Review of a minibinder against a Synechococcus DUF2513 protein

The binder covers a patch of strands, loops and a little helix on a DUF2513 domain-containing protein from an unclassified Synechococcus. This surface mixes hydrophobic and charged side chains, and the 72-residue binder meets it mainly with its first helix, the following loop and the start of its second helix.

Target sequence: MFSDPFIDEQFIRKLLRDINERRNDLPLHDRKIWPDAPDKILDHLQIIIDHNLIEGALIPFRGERTICIDKITWQGEEVLNRSS

Starting binder: SDEEGRAVLREAQRIIVVFEDLGDQLDREEVLEALRSALEKLKGVLSAEQADIRAEAEEYIRSVKRLIARFQ

Here is the predicted structure of the unmutated complex.
Amino acid sequence: MFSDPFIDEQFIRKLLRDINERRNDLPLHDRKIWPDAPDKILDHLQIIIDHNLIEGALIPFRGERTICIDKITWQGEEVLNRSS
Amino acid sequence: SDEEGRAVLREAQRIIVVFEDLGDQLDREEVLEALRSALEKLKGVLSAEQADIRAEAEEYIRSVKRLIARFQ
């Protein structure tokens, strides 16, 4: 559960489910999972990283964000499975 | 330290994953700068005490060198 009321927990859970479907293929970059990864997805992936729900990093290049996703953490698995 | 070596390995792996697929869509000179920086850090990992860390560094060095050749 997030303390920030503006965080969209249902969207975060959706993104974690998408990652989990490909967990055996990790590490993957964002466009392997979401080919058109809009800014909304990338912003929420950064929130997911900041809350330790996955391990990963932003790889910044001029004019283009890319996030590499290494693994789902145990905290991320709790959100996937129980999520109150 | 081994923790520092593993962090270098993870960073290199991320760069390899991204640049193999997306490197052509990114700024060429930025890609090369990142690859050359990763190569130098990986060379430093070759002095790690654990053989598995050294072996992984050697694998990533080969991948990074192939990518440098592709983009230069």
């Amino acid at each position: 559960m997030f303390s920030d009321p503006f965080i969209d927990e249902q969207f975060i859970r959706k993104l974690l489910r998408d990652i989990n479907e490909r967990r055996n293929d990790l590490p993957l970059h964002d466009r392997k999972i979401w080919p058109d990864a809009p800014d909304k997805i990338l912003d929420h992936l950064q929130i997911i990283i900041d809350h330790n729900l996955i391990e990963g990093a932003l790889i910044p290049f001029r004019g283009e964000r890319t996030i590499c996703i290494d693994k789902i953490t145990w905290q991320g698995e709790e959100v996937l499975n129980r999520s109150s | 330290s081994d923790e520092e070596g593993r962090a270098v390995l993870r960073e290199a792996q991320r760069i390899i994953v991204v640049f193999e697929d997306l490197g052509d869509q990114l700024d060429r000179e930025e890609v090369l700068e990142a690859l050359r920086s990763a190569l130098e850090k990986l060379k430093g990992v070759l002095s790690a005490e654990q053989a598995d860390i050294r072996a992984e560094a050697e694998e990533y060095i080969r991948s990074v060198k192939r990518l440098i050749a592709r983009f230069q």

All structures are computed, and each swap's effect is inferred from prediction rather than measured. Every candidate is built on the running best, and every swapped residue belongs to the binder.

Candidate 1. Proline goes in place of Asp27, a loop residue with no steady target contact. One would expect this variant to bind about as tightly as the running best, so the starting design stays. The proline rests against target Arg62, which also gains a salt bridge from binder Glu30, without evident benefit.

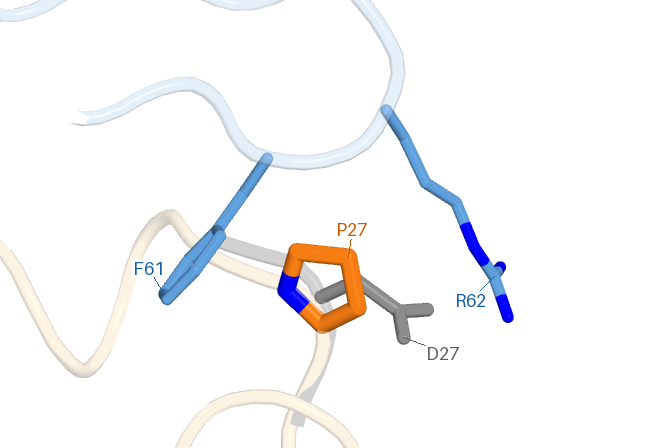
Proline in place of Asp27 near target Phe61 and Arg62, with the old side chain gray, the new one orange and target residues blue. In every panel, a dashed line is a polar contact in that particular model; some don't hold up in repeat predictions, and the text doesn't count them.

Candidate 2. Phenylalanine goes in place of Leu26, which lies against target Phe61 from the same loop. In predicted binding, this makes the binder superior to the running best, and the swap is kept. The ring only grazes target Glu64 and Thr66, while binder Glu30 trades a backbone hydrogen bond to target Arg62 for a salt bridge. The larger side chain may reseat the loop.

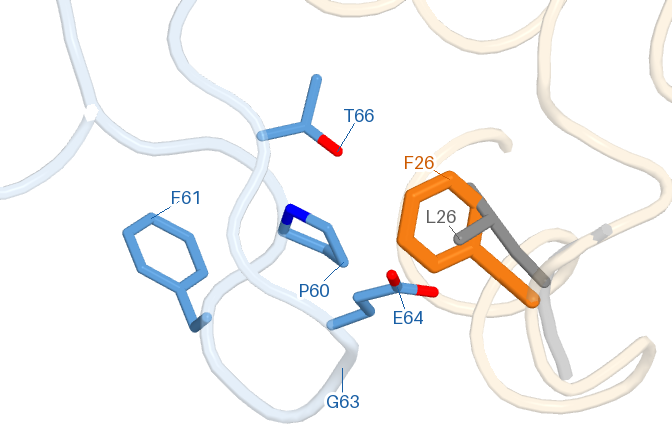
Phenylalanine in place of Leu26, with target Phe61, Glu64 and Thr66.

Candidate 3. Methionine goes in place of Leu22, which meets target His29 and Arg31 from the first helix. I read the prediction as a loss for binding, and leucine stays. Methionine reaches the same partners, so contacts do not explain it; perhaps branched, less flexible leucine fits more snugly.

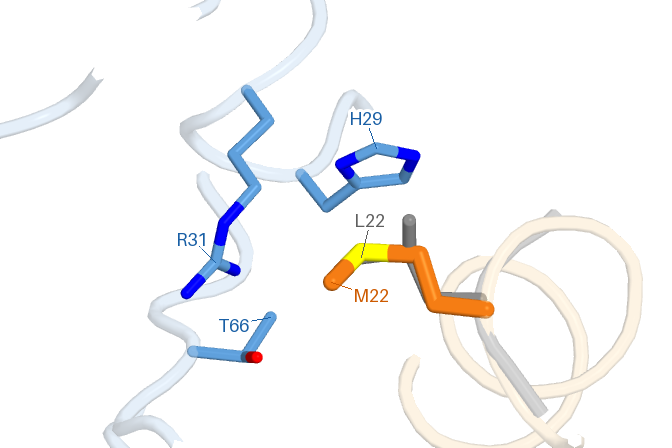
Methionine in place of Leu22, with target His29, Arg31 and Thr66.

Candidate 4. Tyrosine goes in place of Ile15 in the first helix, and serine in place of Glu49 in a loop; neither original has a steady target contact. The variant is expected to surpass the running best in binding, and both swaps carry forward. Tyr15 reaches target Ile59, while Ser49 makes no lasting contact. Added hydrophobic cover is plausible, though neither swap is tested alone.

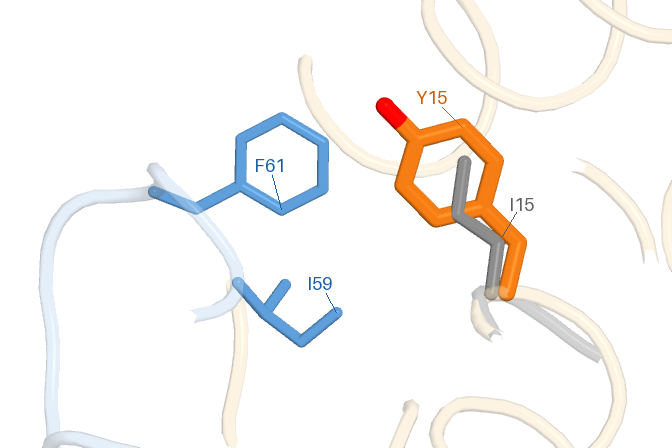
Tyrosine in place of Ile15, with target Ile59 and Phe61.

Candidate 5. Asparagine goes in place of Arg14, which stretches from the first helix across target Gly56, Ala57 and Cys68 to a salt bridge with target Asp70. The predicted hold on the target is far weaker, so arginine stays. Only the Cys68 contact survives, probably because asparagine lacks both the reach and the charge.

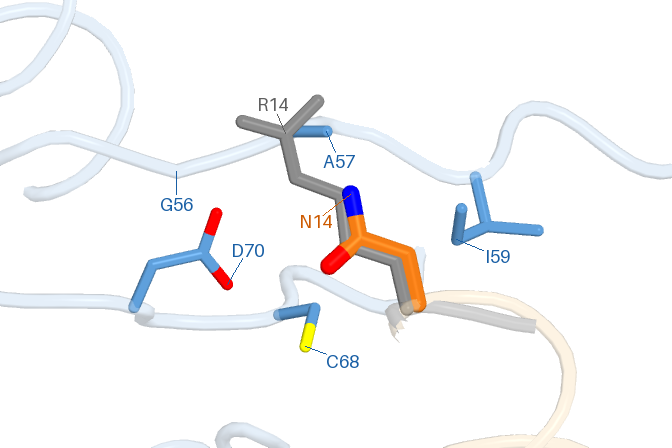
Asparagine in place of Arg14, with target Gly56, Ala57, Cys68 and Asp70.

Candidate 6. Tyrosine goes in place of Val18, which sits on target Ile59 and Thr66, and tryptophan in place of Phe26, now against target Phe61. One would expect weaker binding than the running best, and both are dropped. Each keeps its partners and adds target Glu64, Tyr18 with a hydrogen bond. Despite these contacts, one or both rings may be too bulky.

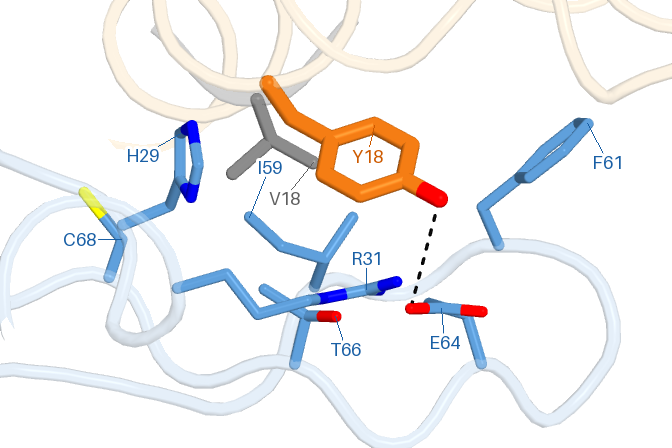
Tyrosine in place of Val18, with target Ile59, Glu64 and Thr66.

Candidate 7. Glutamate goes in place of Asp24, a first-helix residue with no steady target contact. This variant is predicted to bind better, and it becomes the running best. Glu24 makes no lasting contact either, but neighboring Gln25 gains hydrogen bonds to target Thr66 and the backbone of target Glu64. Glutamate suits helices better than aspartate and may steady this turn.

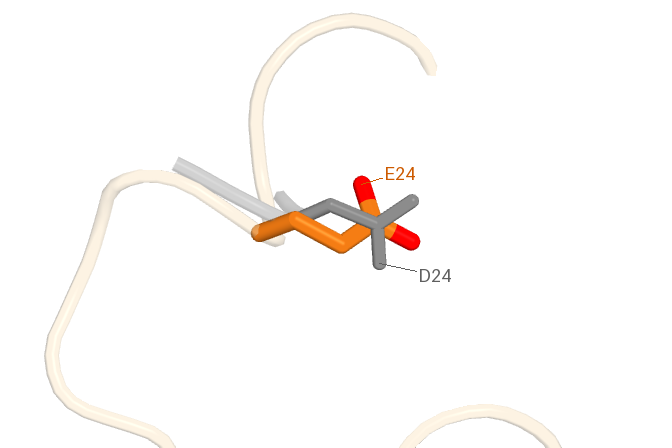
Glutamate in place of Asp24, with no target residue close enough to draw.

Candidate 8. Tyrosine goes in place of Phe26, which now touches target Ile59 and Phe61. As modelled, this is a non-event for binding, and phenylalanine stays. Tyrosine keeps Phe61, loses Ile59 and hydrogen-bonds to target Thr66 and the Glu64 backbone. Those bonds may merely repay the cost of taking the hydroxyl out of water.

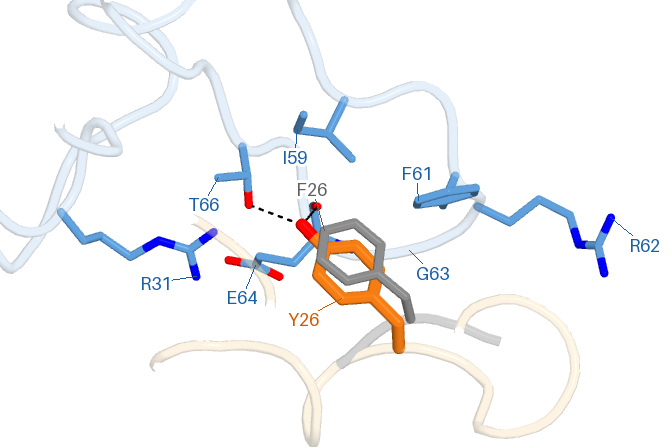
Tyrosine in place of Phe26, with target Ile59, Phe61, Glu64 and Thr66.

Candidate 9. Serine goes in place of Leu22, the residue against target His29 and Arg31. The variant is expected to fall far short of the running best in binding and is set aside. It cannot be placed reliably on the target, so its contacts are unknown. A small polar group probably cannot replace leucine's hydrophobic bulk.

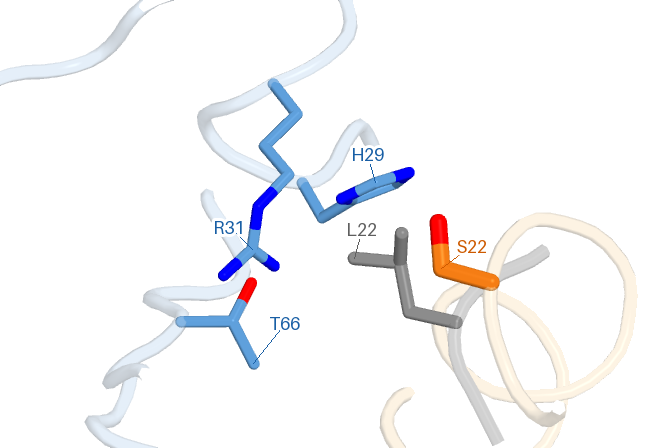
Serine in place of Leu22, with target His29, Arg31 and Thr66.

Candidate 10. In the first helix, methionine goes in place of Gln13, which touches target Pro27, and glutamine in place of Asp21, which hydrogen-bonds to target His29 and pairs with target Lys32. The computed hold is far weaker, and neither swap is kept. No trustworthy bound arrangement emerges. Losing the charge opposite Lys32 is a plausible cause, but Met13 could contribute.

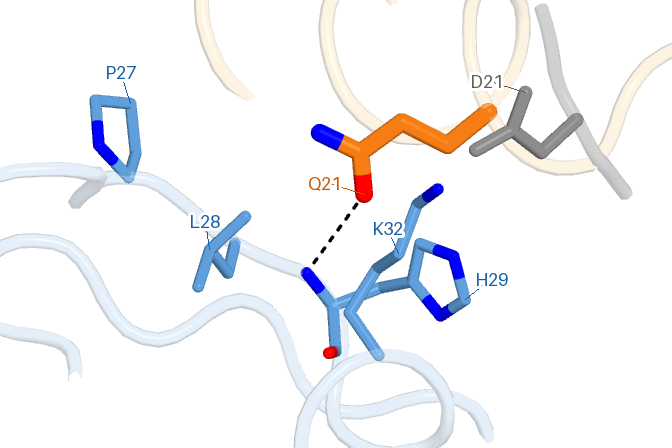
Glutamine in place of Asp21, with target Pro27, His29 and Lys32.

Candidate 11. Histidine goes in place of Tyr60, in the third helix and without steady target contact. One would expect about equally tight binding, so tyrosine stays. Histidine also stays clear of the target, which likely explains the indifference.

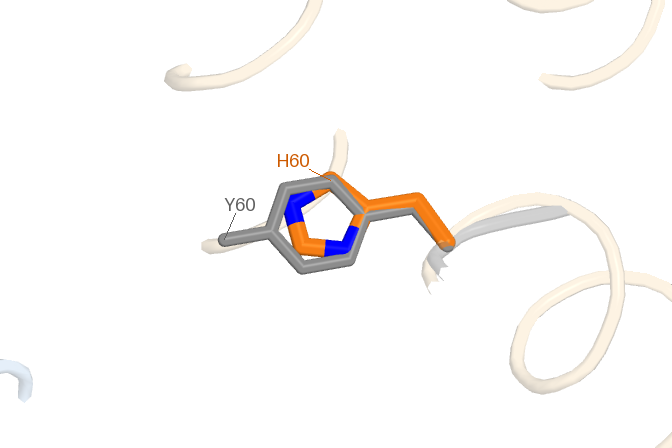
Histidine in place of Tyr60, with no target residue near enough to show.

Candidate 12. Tyrosine goes in place of Phe19, which leans on target Phe61 from the first helix. In modelled binding, this makes the binder inferior to the running best, and the swap is dropped. Both Tyr19 and binder Tyr15 shift from target Phe61 to Ile59, and binder Gln25 loses a hydrogen bond it now makes to target Arg31. The hydroxyl seems to disturb the hydrophobic cluster.

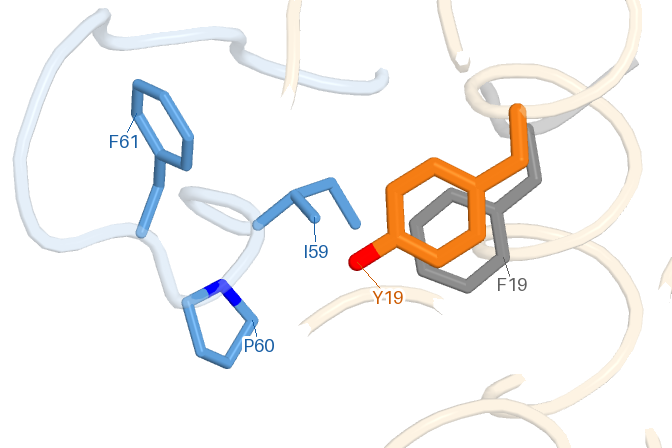
Tyrosine in place of Phe19, with target Ile59, Pro60 and Phe61.

Candidate 13. Leucine goes in place of Phe19, against target Phe61, and proline in place of Asp27, which now brushes target Arg62. I take the prediction as a gain for binding, and both carry forward. Leu19 keeps Phe61 and the proline settles against Arg62, though a few nearby contacts lapse. Proline alone was neutral earlier, hinting that leucine fits better, but the background has changed and neither can take sole credit.

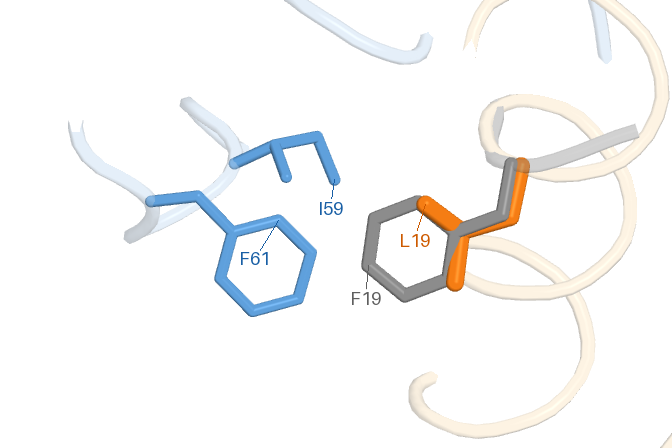
Leucine in place of Phe19, with target Ile59 and Phe61.

Candidate 14. Aspartate goes in place of Gly5 in the first helix, and proline in place of Glu40 in the second; neither original steadily touches the target. The variant is expected to roughly equal the running best in binding and is not adopted. Both new residues remain off the interface, although a proline within a helix could still cost stability.

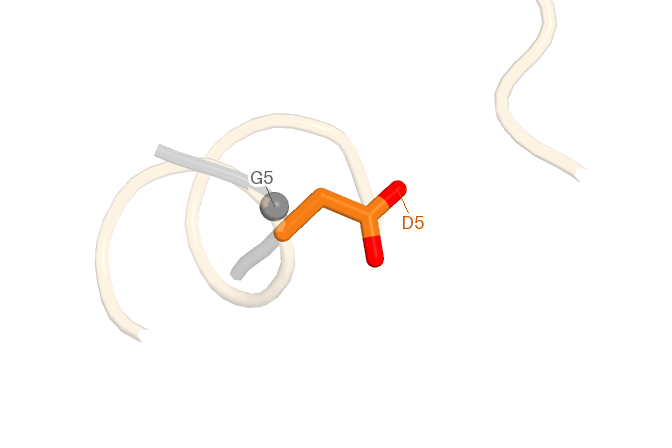
Aspartate in place of Gly5, with no target residue within drawing range.

Candidate 15. Phenylalanine goes in place of Leu19, beside target Phe61, and leucine in place of Asp21, the partner of target His29 and Lys32. The modelled hold is far weaker, and both are dropped. Phe19 touches target Ile59 and Phe61, while Leu21 moves to target Pro27 and Cys68. Since earlier running bests carried Phe19, the lost hydrogen bond and salt bridge of Asp21 are the likelier cause.

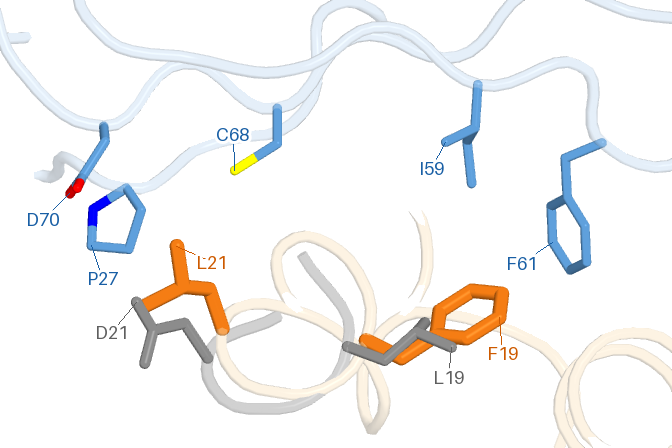
Leucine in place of Asp21 and phenylalanine in place of Leu19, with the old binder laid onto the new pose near target Pro27, Ile59, Phe61 and Cys68.

Candidate 16. Aspartate goes in place of Gln50, a loop residue without steady target contact. One would expect binding much like that of the running best, so glutamine stays. The new charge finds no partner on the target and seems to matter little.

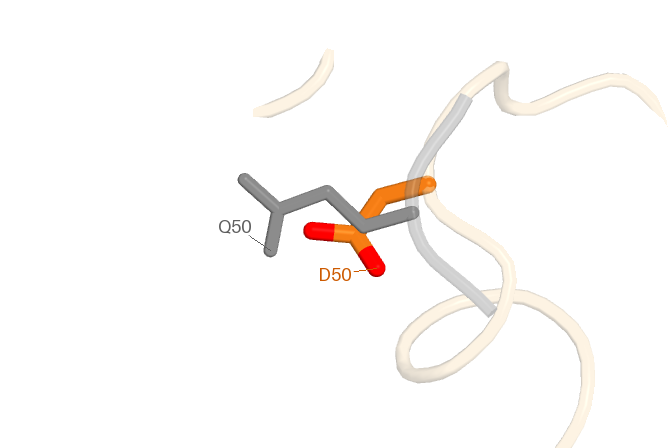
Aspartate in place of Gln50, with no target residue close enough to draw.

Candidate 17. Glutamate goes in place of Asp21, which engages target His29 and Lys32, and asparagine in place of Leu22, now against His29 alone. The pair is predicted to leave the binder far inferior to the running best, and neither is kept. Glu21 preserves the hydrogen bond and salt bridge, while Asn22 exchanges packing for a hydrogen bond to His29. Lost hydrophobic contact would fit the serine result, though glutamate's extra length may also hurt.

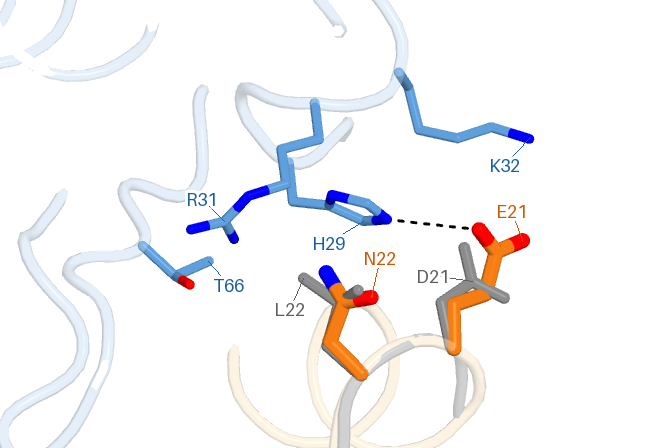
Glutamate in place of Asp21 and asparagine in place of Leu22, with target His29, Arg31 and Lys32.

Candidate 18. Tyrosine goes in place of Glu30, which holds target Arg62 from the second helix by a salt bridge and a backbone hydrogen bond. As I read the prediction, this is a large loss for binding, so glutamate stays. Tyrosine lies against target Phe61 and Arg62 and hydrogen-bonds to the latter, but this apparently cannot replace the charge pair.

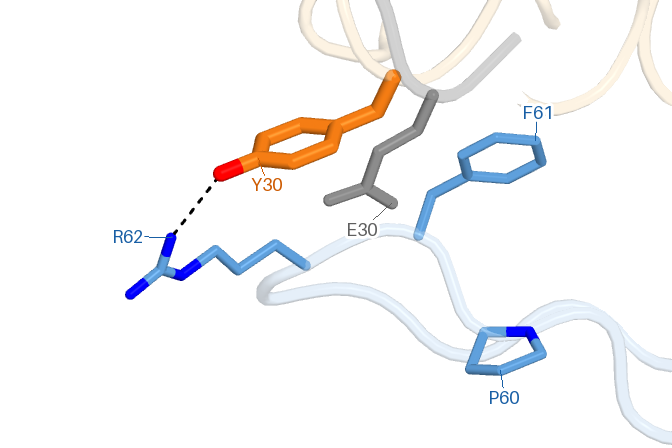
Tyrosine in place of Glu30, with target Pro60, Phe61 and Arg62.

Candidate 19. Glycine goes in place of Val18, seated on target Ile59 and Thr66. The variant is expected to fall well short of the running best in binding, and valine stays. Its position on the target becomes uncertain. Glycine probably leaves a cavity and loosens the helix.

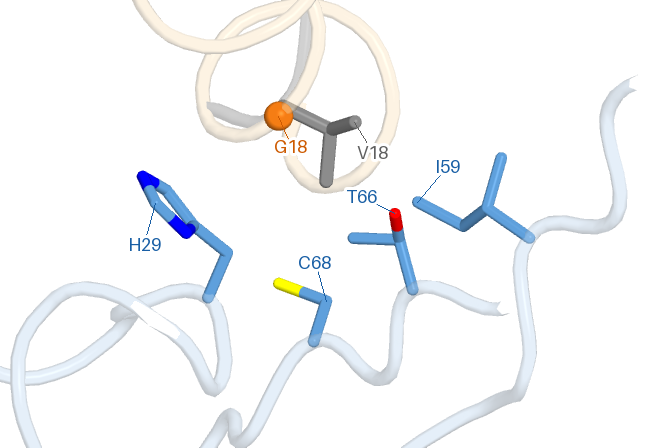
Glycine in place of Val18, with target Ile59, Thr66 and Cys68.

The best design overall is candidate 13, carrying Tyr15, Leu19, Glu24, Phe26, Pro27 and Ser49. Its interface is confidently modelled, and it is predicted to bind far better than the start.

Final binder: SDEEGRAVLREAQRYIVVLEDLGEQFPREEVLEALRSALEKLKGVLSASQADIRAEAEEYIRSVKRLIARFQ

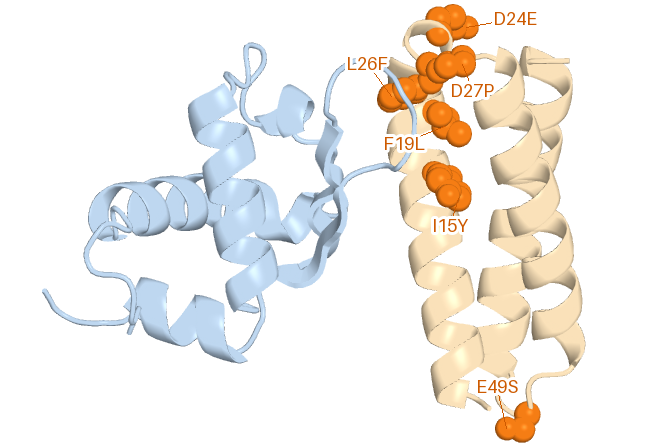
The final complex, with the target pale blue, the binder pale orange and side chains that differ from the start as orange spheres.

For this target, the predictions favor three charged anchors on the binder: Arg14 opposite target Asp70, Asp21 opposite target His29 and Lys32, and Glu30 opposite target Arg62. The case for Asp21 rests only on paired swaps. Between the anchors, they favor medium hydrophobic side chains, with Val18 on target Ile59 and Thr66 and Leu22 on target His29. Target Phe61 is best covered by a cluster of binder Tyr15, Leu19 and Phe26, joined by Val31 and Ala34, and tyrosine serves about equally at position 26. Glutamate is preferred at binder position 24, apparently through an indirect effect.

The predictions argue against neutralizing an anchor, shrinking binder position 18 or 22, making 22 polar, putting tyrosine at 19, or enlarging 18 and 26 together. Extra hydrogen bonds alone do not reliably help, and the swaps tried at binder positions 5, 40, 50 and 60 make little predicted difference.